The binder covered a largely hydrophobic patch of strands and adjoining loops, edged with charged side chains, on the BamE domain-containing outer membrane protein assembly factor from Nevskia.

Target sequence: MNAFRAVTLAGVFALAACSSKVTPENYDKIGPGMSRAEVHAILGKPDDVNAEDIGGLLSLSKERWHAGKKVLTVTYGNDSVALKSFETESDTPK

Starting minibinder, 92 residues: SEFKRLVEEILDILEELIEELDEDDENYKPVKAVKEIIEEMLEAYDGGEEDERIIKEFIRLVVKAFKKKKGISKKRVNRLERVYKKLDKAPN

Structure prediction before any mutation:
């Protein structure tokens, strides 16, 4: 009757396994016109989200993922990828 | 290129809109965000047809949204629409 002790350690391992999917390989998979849901399936949850709604017809959003000093940015118009970039933060002062 | 020049004209009109808005106006942030997105799109633009299609579609949505939005200059929006129509017809 000792089957349940290993389950407690699995929770700790899950924390240690939380790593970013923000890699050059995954960045290359993102393309123009790709949906927000498809991007999230590749990159996971964004670190930062800025969003604007204009006239109820246009939803603008910018999502950012950090990988050390590098930042992957995806910009959407109505949940469709319009732009992507993957740059070192210190090279873009703004 | 003719495409890039027309998009730059769009950006000029958006700057004029921003200059007409007080910073606390409800339209200031949205118009500024649109301009910044288009600037980034143009900066990333490499002459590809897919990029041109995406930029044209975004600007089309912007014009449509601004025509409905109260407090945005109709004169400026009409100018945006005229430039967009040229841009939509421009060859690669």
């Amino acid at each position: 009757m000792n089957a349940f002790r290993a389950v407690t350690l699995a929770g700790v391992f899950a924390l240690a396994a939380c790593s970013s999917k923000v890699t050059p390989e995954n960045y290359d998979k993102i393309g123009p016109g790709m949906s927000r849901a498809e991007v999230h399936a590749i990159l996971g949850k964004p670190d930062d989200v800025n969003a604007e709604d204009i006239g109820g017809l246009l939803s603008l959003s910018k999502e950012r993922w950090h990988a050390g000093k590098k930042v992957l940015t995806v910009t959407y118009g109505n949940d469709s990828v319009a732009l992507k970039s993957f740059e070192t933060e210190s090279d873009t002062p703004k | 290129s003719e495409f890039k020049r027309l998009v730059e004209e769009i950006l000029d009109i958006l700057e004029e809109l921003i200059e007409e808005l007080d910073e606390d106006d409800e339209n200031y942030k949205p118009v500024k965000a649109v301009k910044e997105i288009i600037e980034e799109m143009l900066e990333a633009y490499d002459g590809g047809e897919e990029d041109e299609r995406i930029i044209k579609e975004f600007i089309r949505l912007v014009v449509k949204a601004f025509k409905k939005k109260k407090g945005i200059s109709k004169k400026r929006v009409n100018r945006l629409e005229r430039v967009y129509k040229k841009l939509d017809k421009a060859p690669n």

All structures and binding changes here came from computation, not experiment. At the start, binder helix 2 lay against target Ile54, Leu60, Thr75, Ala82 and Leu83, with a salt bridge from binder Glu40 to target Lys62. Helix 3 covered target Pro32, Ile54, Leu57, Leu58 and Leu60. Each step altered the current lead, the best design up to that point.

The first step was D51W+F66Y. Binder Asp51, in a loop, had grazed target Pro32, and Phe66 in helix 3 had rested on target Ile54. The pair left the predicted hold looser and was dropped. The variant could not be placed reliably, so no contacts explained the loss.

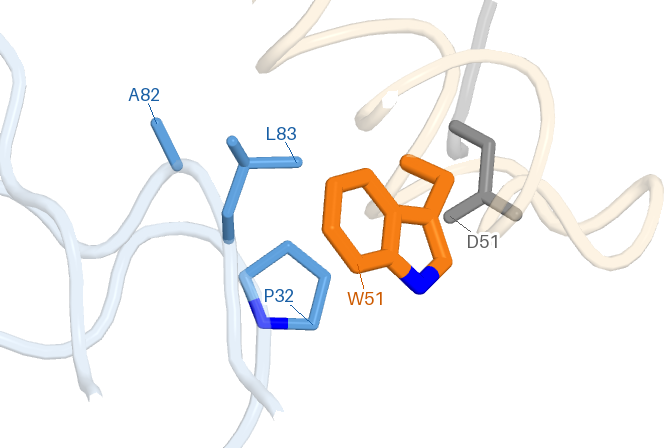
D51W beside target Pro32, Ala82 and Leu83, with the old side chain gray, the new one orange and target residues blue. In every panel, a dashed line is a polar contact in that particular model; the discussion ignores those that don't recur across predictions.

F58Y added a hydroxyl to a helix 3 ring that lay on target Leu58 and Leu60. The modelled grip was looser than before, and phenylalanine stayed. No dependable complex emerged, but burying a polar group among leucines was probably costly.

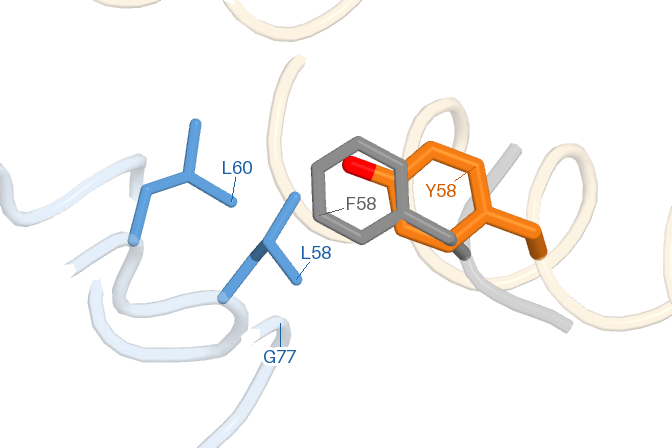
F58Y with target Leu58, Leu60 and Gly77.

L61Y+K64Y changed helix 3 where Leu61 met target Leu58 and Lys64 brushed target Leu57. Impaired binding was predicted, and the pair was discarded. The binder's position became uncertain; perhaps two bulky rings were too much beside these leucines.

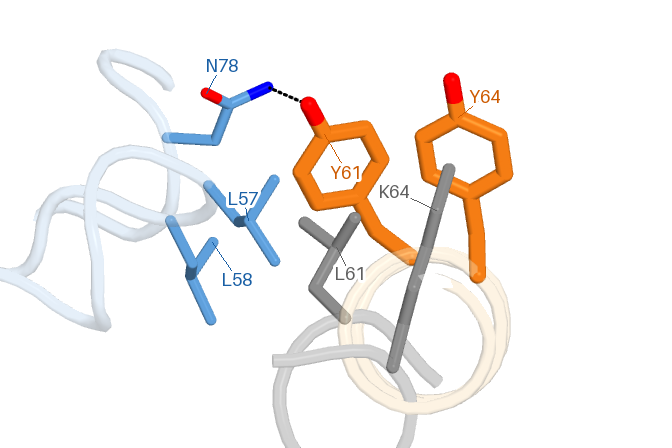
L61Y+K64Y with target Leu57, Leu58 and Asn78.

L61M+K69L replaced the same leucine and a loop lysine that skimmed target Gly55. The computed interaction was strengthened, and this became the current lead. Met61 reached target Leu58 and Asn78, and Leu69 settled on target Ile54. Binder Pro30 and Lys68 also gained contact with target Glu52 and Gly55, respectively. Broader nonpolar coverage probably helped, though neither substitution was tested alone.

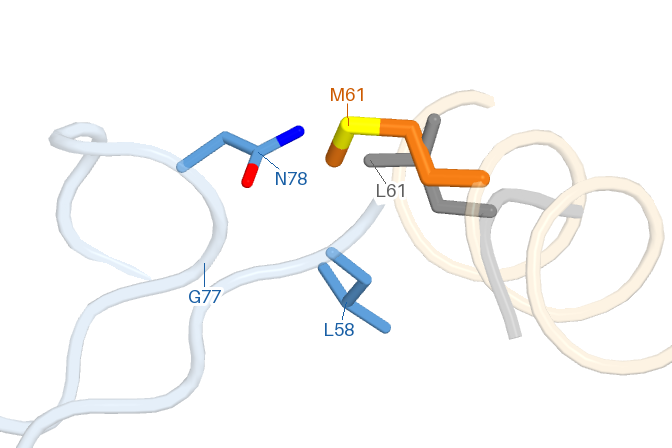
L61M with target Leu58, Gly77 and Asn78.

Next came I54M+V62E in helix 3, where binder Ile54 sat on target Pro32 and Val62 just reached target Leu58. In the model this looked like a major downgrade, and it was set aside. There was no trustworthy structure, although a carboxylate near a hydrophobic surface was a plausible liability.

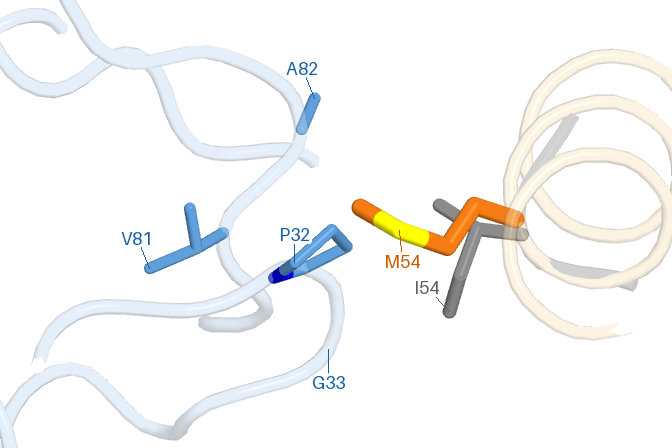
I54M laid onto the earlier pose, with target Pro32, Gly33, Val81 and Ala82.

K29R+P30R altered helix 2, where Lys29 grazed target Glu52 and Pro30 contacted target Glu52 and Ile54. It left the predicted hold tighter and was carried forward. Both arginines formed salt bridges with target Glu52, and Arg30 kept the contact with target Ile54. Charge pairing was the likely benefit, and removing a proline may also have steadied the helix.

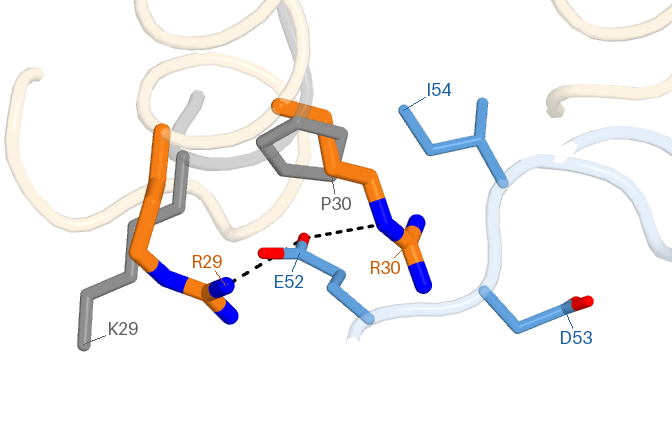
K29R+P30R with target Glu52, Asp53 and Ile54.

I54P+K68R replaced binder Ile54, then against target Pro32 and Gly33, and Lys68, against target Gly55 and Leu57. The expected grip was looser, so the current lead stood. Arg68 hydrogen-bonded to the backbone of target Gly55, but Pro54 made no lasting contact, and binder Met41 and Phe58 lost target Ala82 and Gly77, respectively. Proline, which lacks a backbone amide hydrogen, may have distorted helix 3.

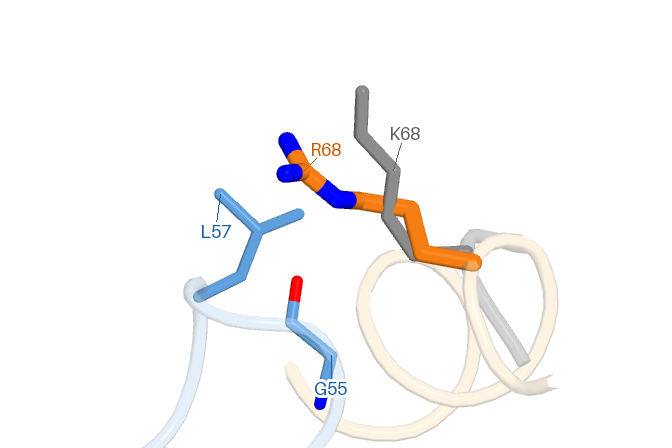
K68R with target Gly55 and Leu57.

M61Q put an amide in place of the helix 3 methionine resting on target Leu58. Predicted binding suffered, and methionine was retained. Gln61 only skimmed target Leu58 and Asn78, and binder Phe58 lost target Gly77. Since the two side chains are similar in length, polarity was the likely problem.

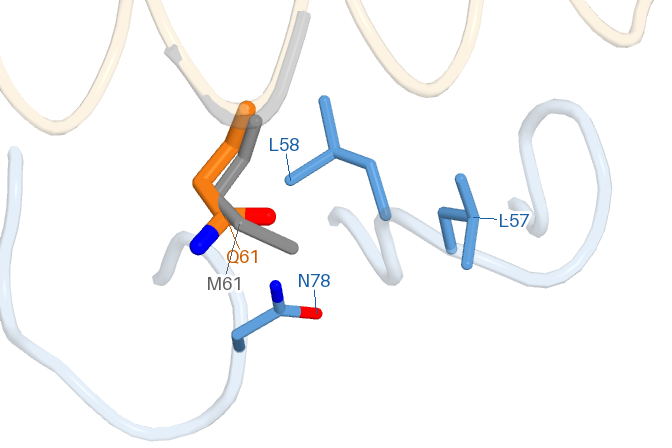
M61Q with target Leu57, Leu58 and Asn78.

A65G+L69F changed a helix 3 alanine and a loop leucine that both lay on target Ile54. The computed interaction was greatly weakened, and neither was kept. No reliable arrangement was found. Glycine could have loosened the helix and removed a useful methyl group, or phenylalanine could have crowded the site.

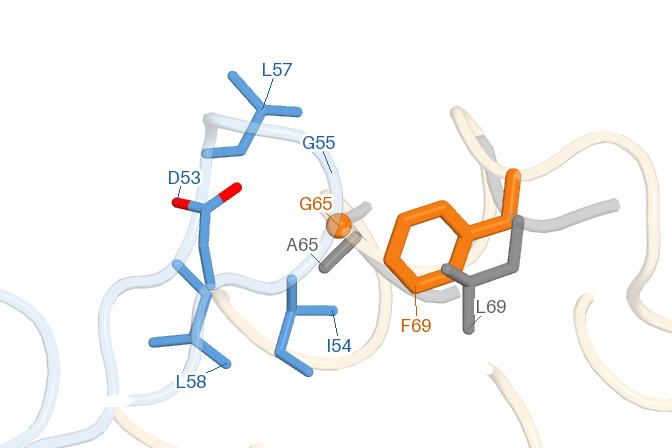
A65G+L69F with target Asp53, Ile54, Gly55, Leu57 and Leu58.

R30K+K68R exchanged basic residues: binder Arg30 had paired with target Glu52 and touched target Ile54, while Lys68 lay along target Gly55 and Leu57. Computationally it looked like an upgrade, and it became the current lead. Lys30 lost the salt bridge but touched both partners and hydrogen-bonded to the backbone of target Asp53. Arg68 again bonded to the backbone of target Gly55. These backbone bonds may have explained the gain, suggesting that proline had been the trouble in I54P+K68R.

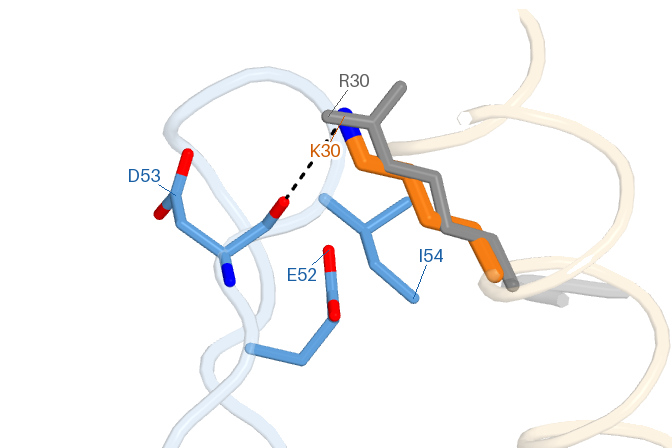
R30K with target Glu52, Asp53 and Ile54.

G47R replaced a helix 2 glycine with no consistent target contact. It left the predicted hold much tighter and was adopted. Arg47 also stayed clear of the target, but binder Glu50 and Asp51 now met target Pro32, and binder Ile54 gained target Gly33, while Lys30 lost its backbone bond. The effect was presumably indirect: arginine favors a helix more than glycine does and may have helped position the following loop.

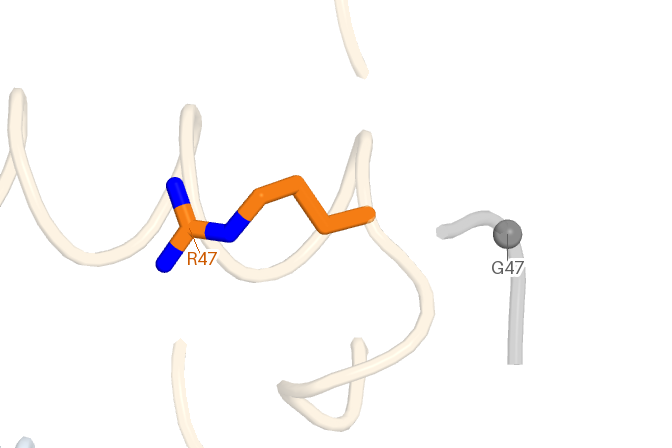
G47R with the old binder laid onto the new pose and no target residue near enough to draw.

D51W was then made alone, with the loop aspartate now seated on target Pro32. The modelled grip was looser than before, and aspartate stayed. Trp51 touched target Pro32, Ala82 and Leu83, so lost contact did not explain the result. Aspartate may have suited the shape of the loop better.

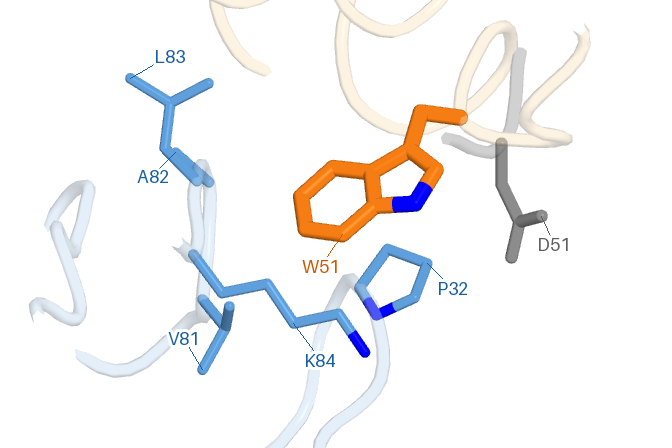
D51W with target Pro32, Val81, Ala82, Leu83 and Lys84.

F58K+F66I removed two helix 3 rings, Phe58 from target Leu58, Leu60 and Gly77, and Phe66 from target Ile54. Severe impairment followed in the prediction, and the pair was rejected. Lys58 met target Ala82 instead, and Ile66 scarcely reached target Ile54. Helix 2 gained contacts along target Glu52 to Ile54, while binder Glu40, Met41 and Glu50 each lost one. Without the aromatic anchors, the binder appeared to have shifted.

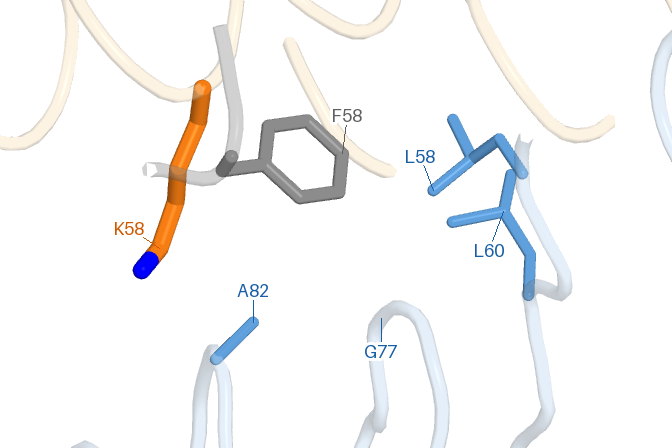
F58K with target Leu58, Leu60, Gly77 and Ala82.

K30L+D51A removed the charges of binder Lys30, against target Glu52 and Ile54, and Asp51, against target Pro32. The computed interaction was sharply weakened, leaving the current lead in place. Leu30 kept only target Ile54, Ala51 had no stable partner, and binder Glu50, Ile54 and Phe58 each lost a contact. Lost charge complementarity, a disturbed loop or both could have been responsible.

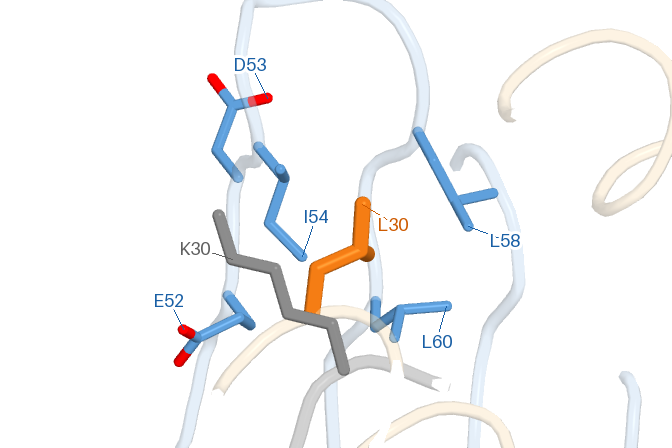
K30L with target Glu52, Asp53, Ile54, Leu58 and Leu60.

E49L+D51I made two loop residues hydrophobic; Glu49 had brushed target Pro32 and Asp51 had rested on it. The model showed a large downgrade, and the pair was dropped. Leu49 made no persistent contact, and Ile51 only grazed target Ala82 and Leu83. Binder Met41, Glu50 and Ile54 lost contacts too, again suggesting that the loop relied on its polar residues for its shape.

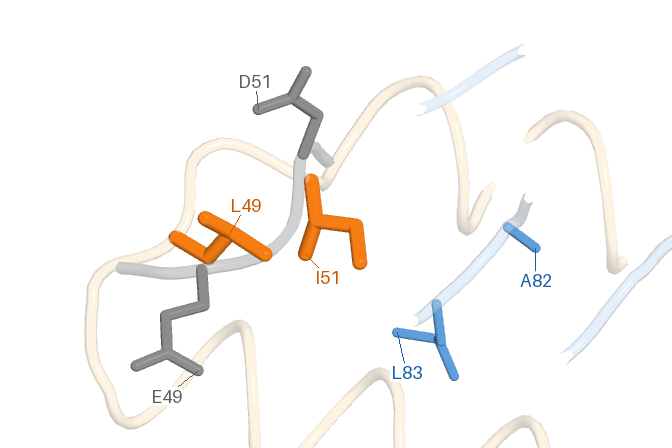
E49L+D51I near target Ala82 and Leu83, with the old binder laid onto the new pose.

K64L+A65L changed helix 3 where Lys64 skimmed target Leu57 and Ala65 sat on target Ile54. It left the predicted hold far looser and was not kept. Leu64 still only skimmed its neighbor, while Leu65 contacted target Ile54, Gly55, Leu57 and Leu58, and Met61 regained target Leu58. However, the salt bridge from binder Arg29 disappeared, as did contacts with target Pro32 and Gly33. The larger residue at 65 may have wedged the surfaces apart.

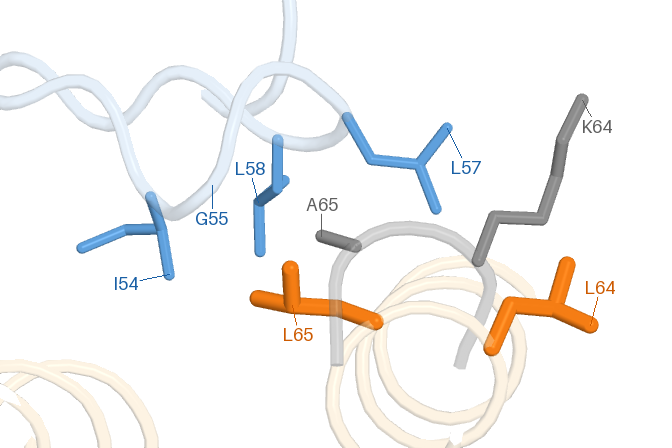
K64L+A65L with target Ile54, Gly55, Leu57 and Leu58.

R29W+E40Y put aromatics into helix 2, where Arg29 paired with target Glu52 and Glu40 lay on target Leu83. The expected grip was much looser, and the variant was discarded. It could not be positioned with confidence, but losing the salt bridge and adding bulk were both plausible causes.

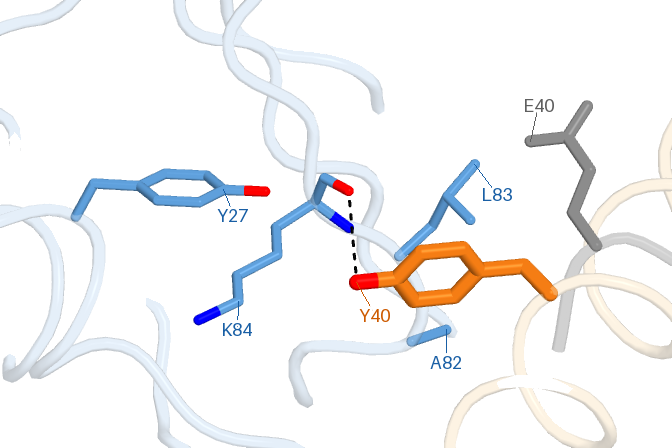
E40Y with target Tyr27, Ala82, Leu83 and Lys84.

The best design was therefore the one reached with G47R. It carried K29R+P30K+G47R+L61M+K68R+K69L and was predicted to bind far better than the start.

Final sequence: SEFKRLVEEILDILEELIEELDEDDENYRKVKAVKEIIEEMLEAYDRGEEDERIIKEFIRMVVKAFKRLKGISKKRVNRLERVYKKLDKAPN

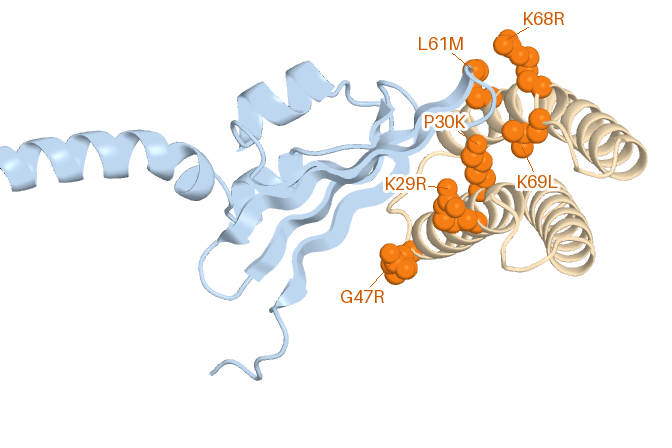
The final complex, with the target pale blue, the binder pale orange and side chains that differ from the start as orange spheres.

Overall, the predictions favored a nonpolar center: binder Phe58 on target Leu58, Leu60 and Gly77, Ile37 on target Leu60 and Thr75, Met41 on target Ala82 and Leu83, and a flexible Met61, which ended beside target Leu57. Target Ile54 was best enclosed by a small Ala65, an aromatic Phe66 and an aliphatic Leu69.

At the rim, they favored basic binder residues at 29 and 30 facing target Glu52, and Arg68 reaching the backbone of target Gly55. Binder Glu50, Asp51 and Ile54 covered target Pro32, apparently supported from outside the interface by Arg47.

They disfavored polar groups at binder positions 58 and 61 and hydrophobic replacements for Asp51. Changes to binder Ile54, Ala65 or Phe66 also fared poorly, though these were tried only in pairs. Extra local contact from a larger side chain did not by itself mean tighter predicted binding.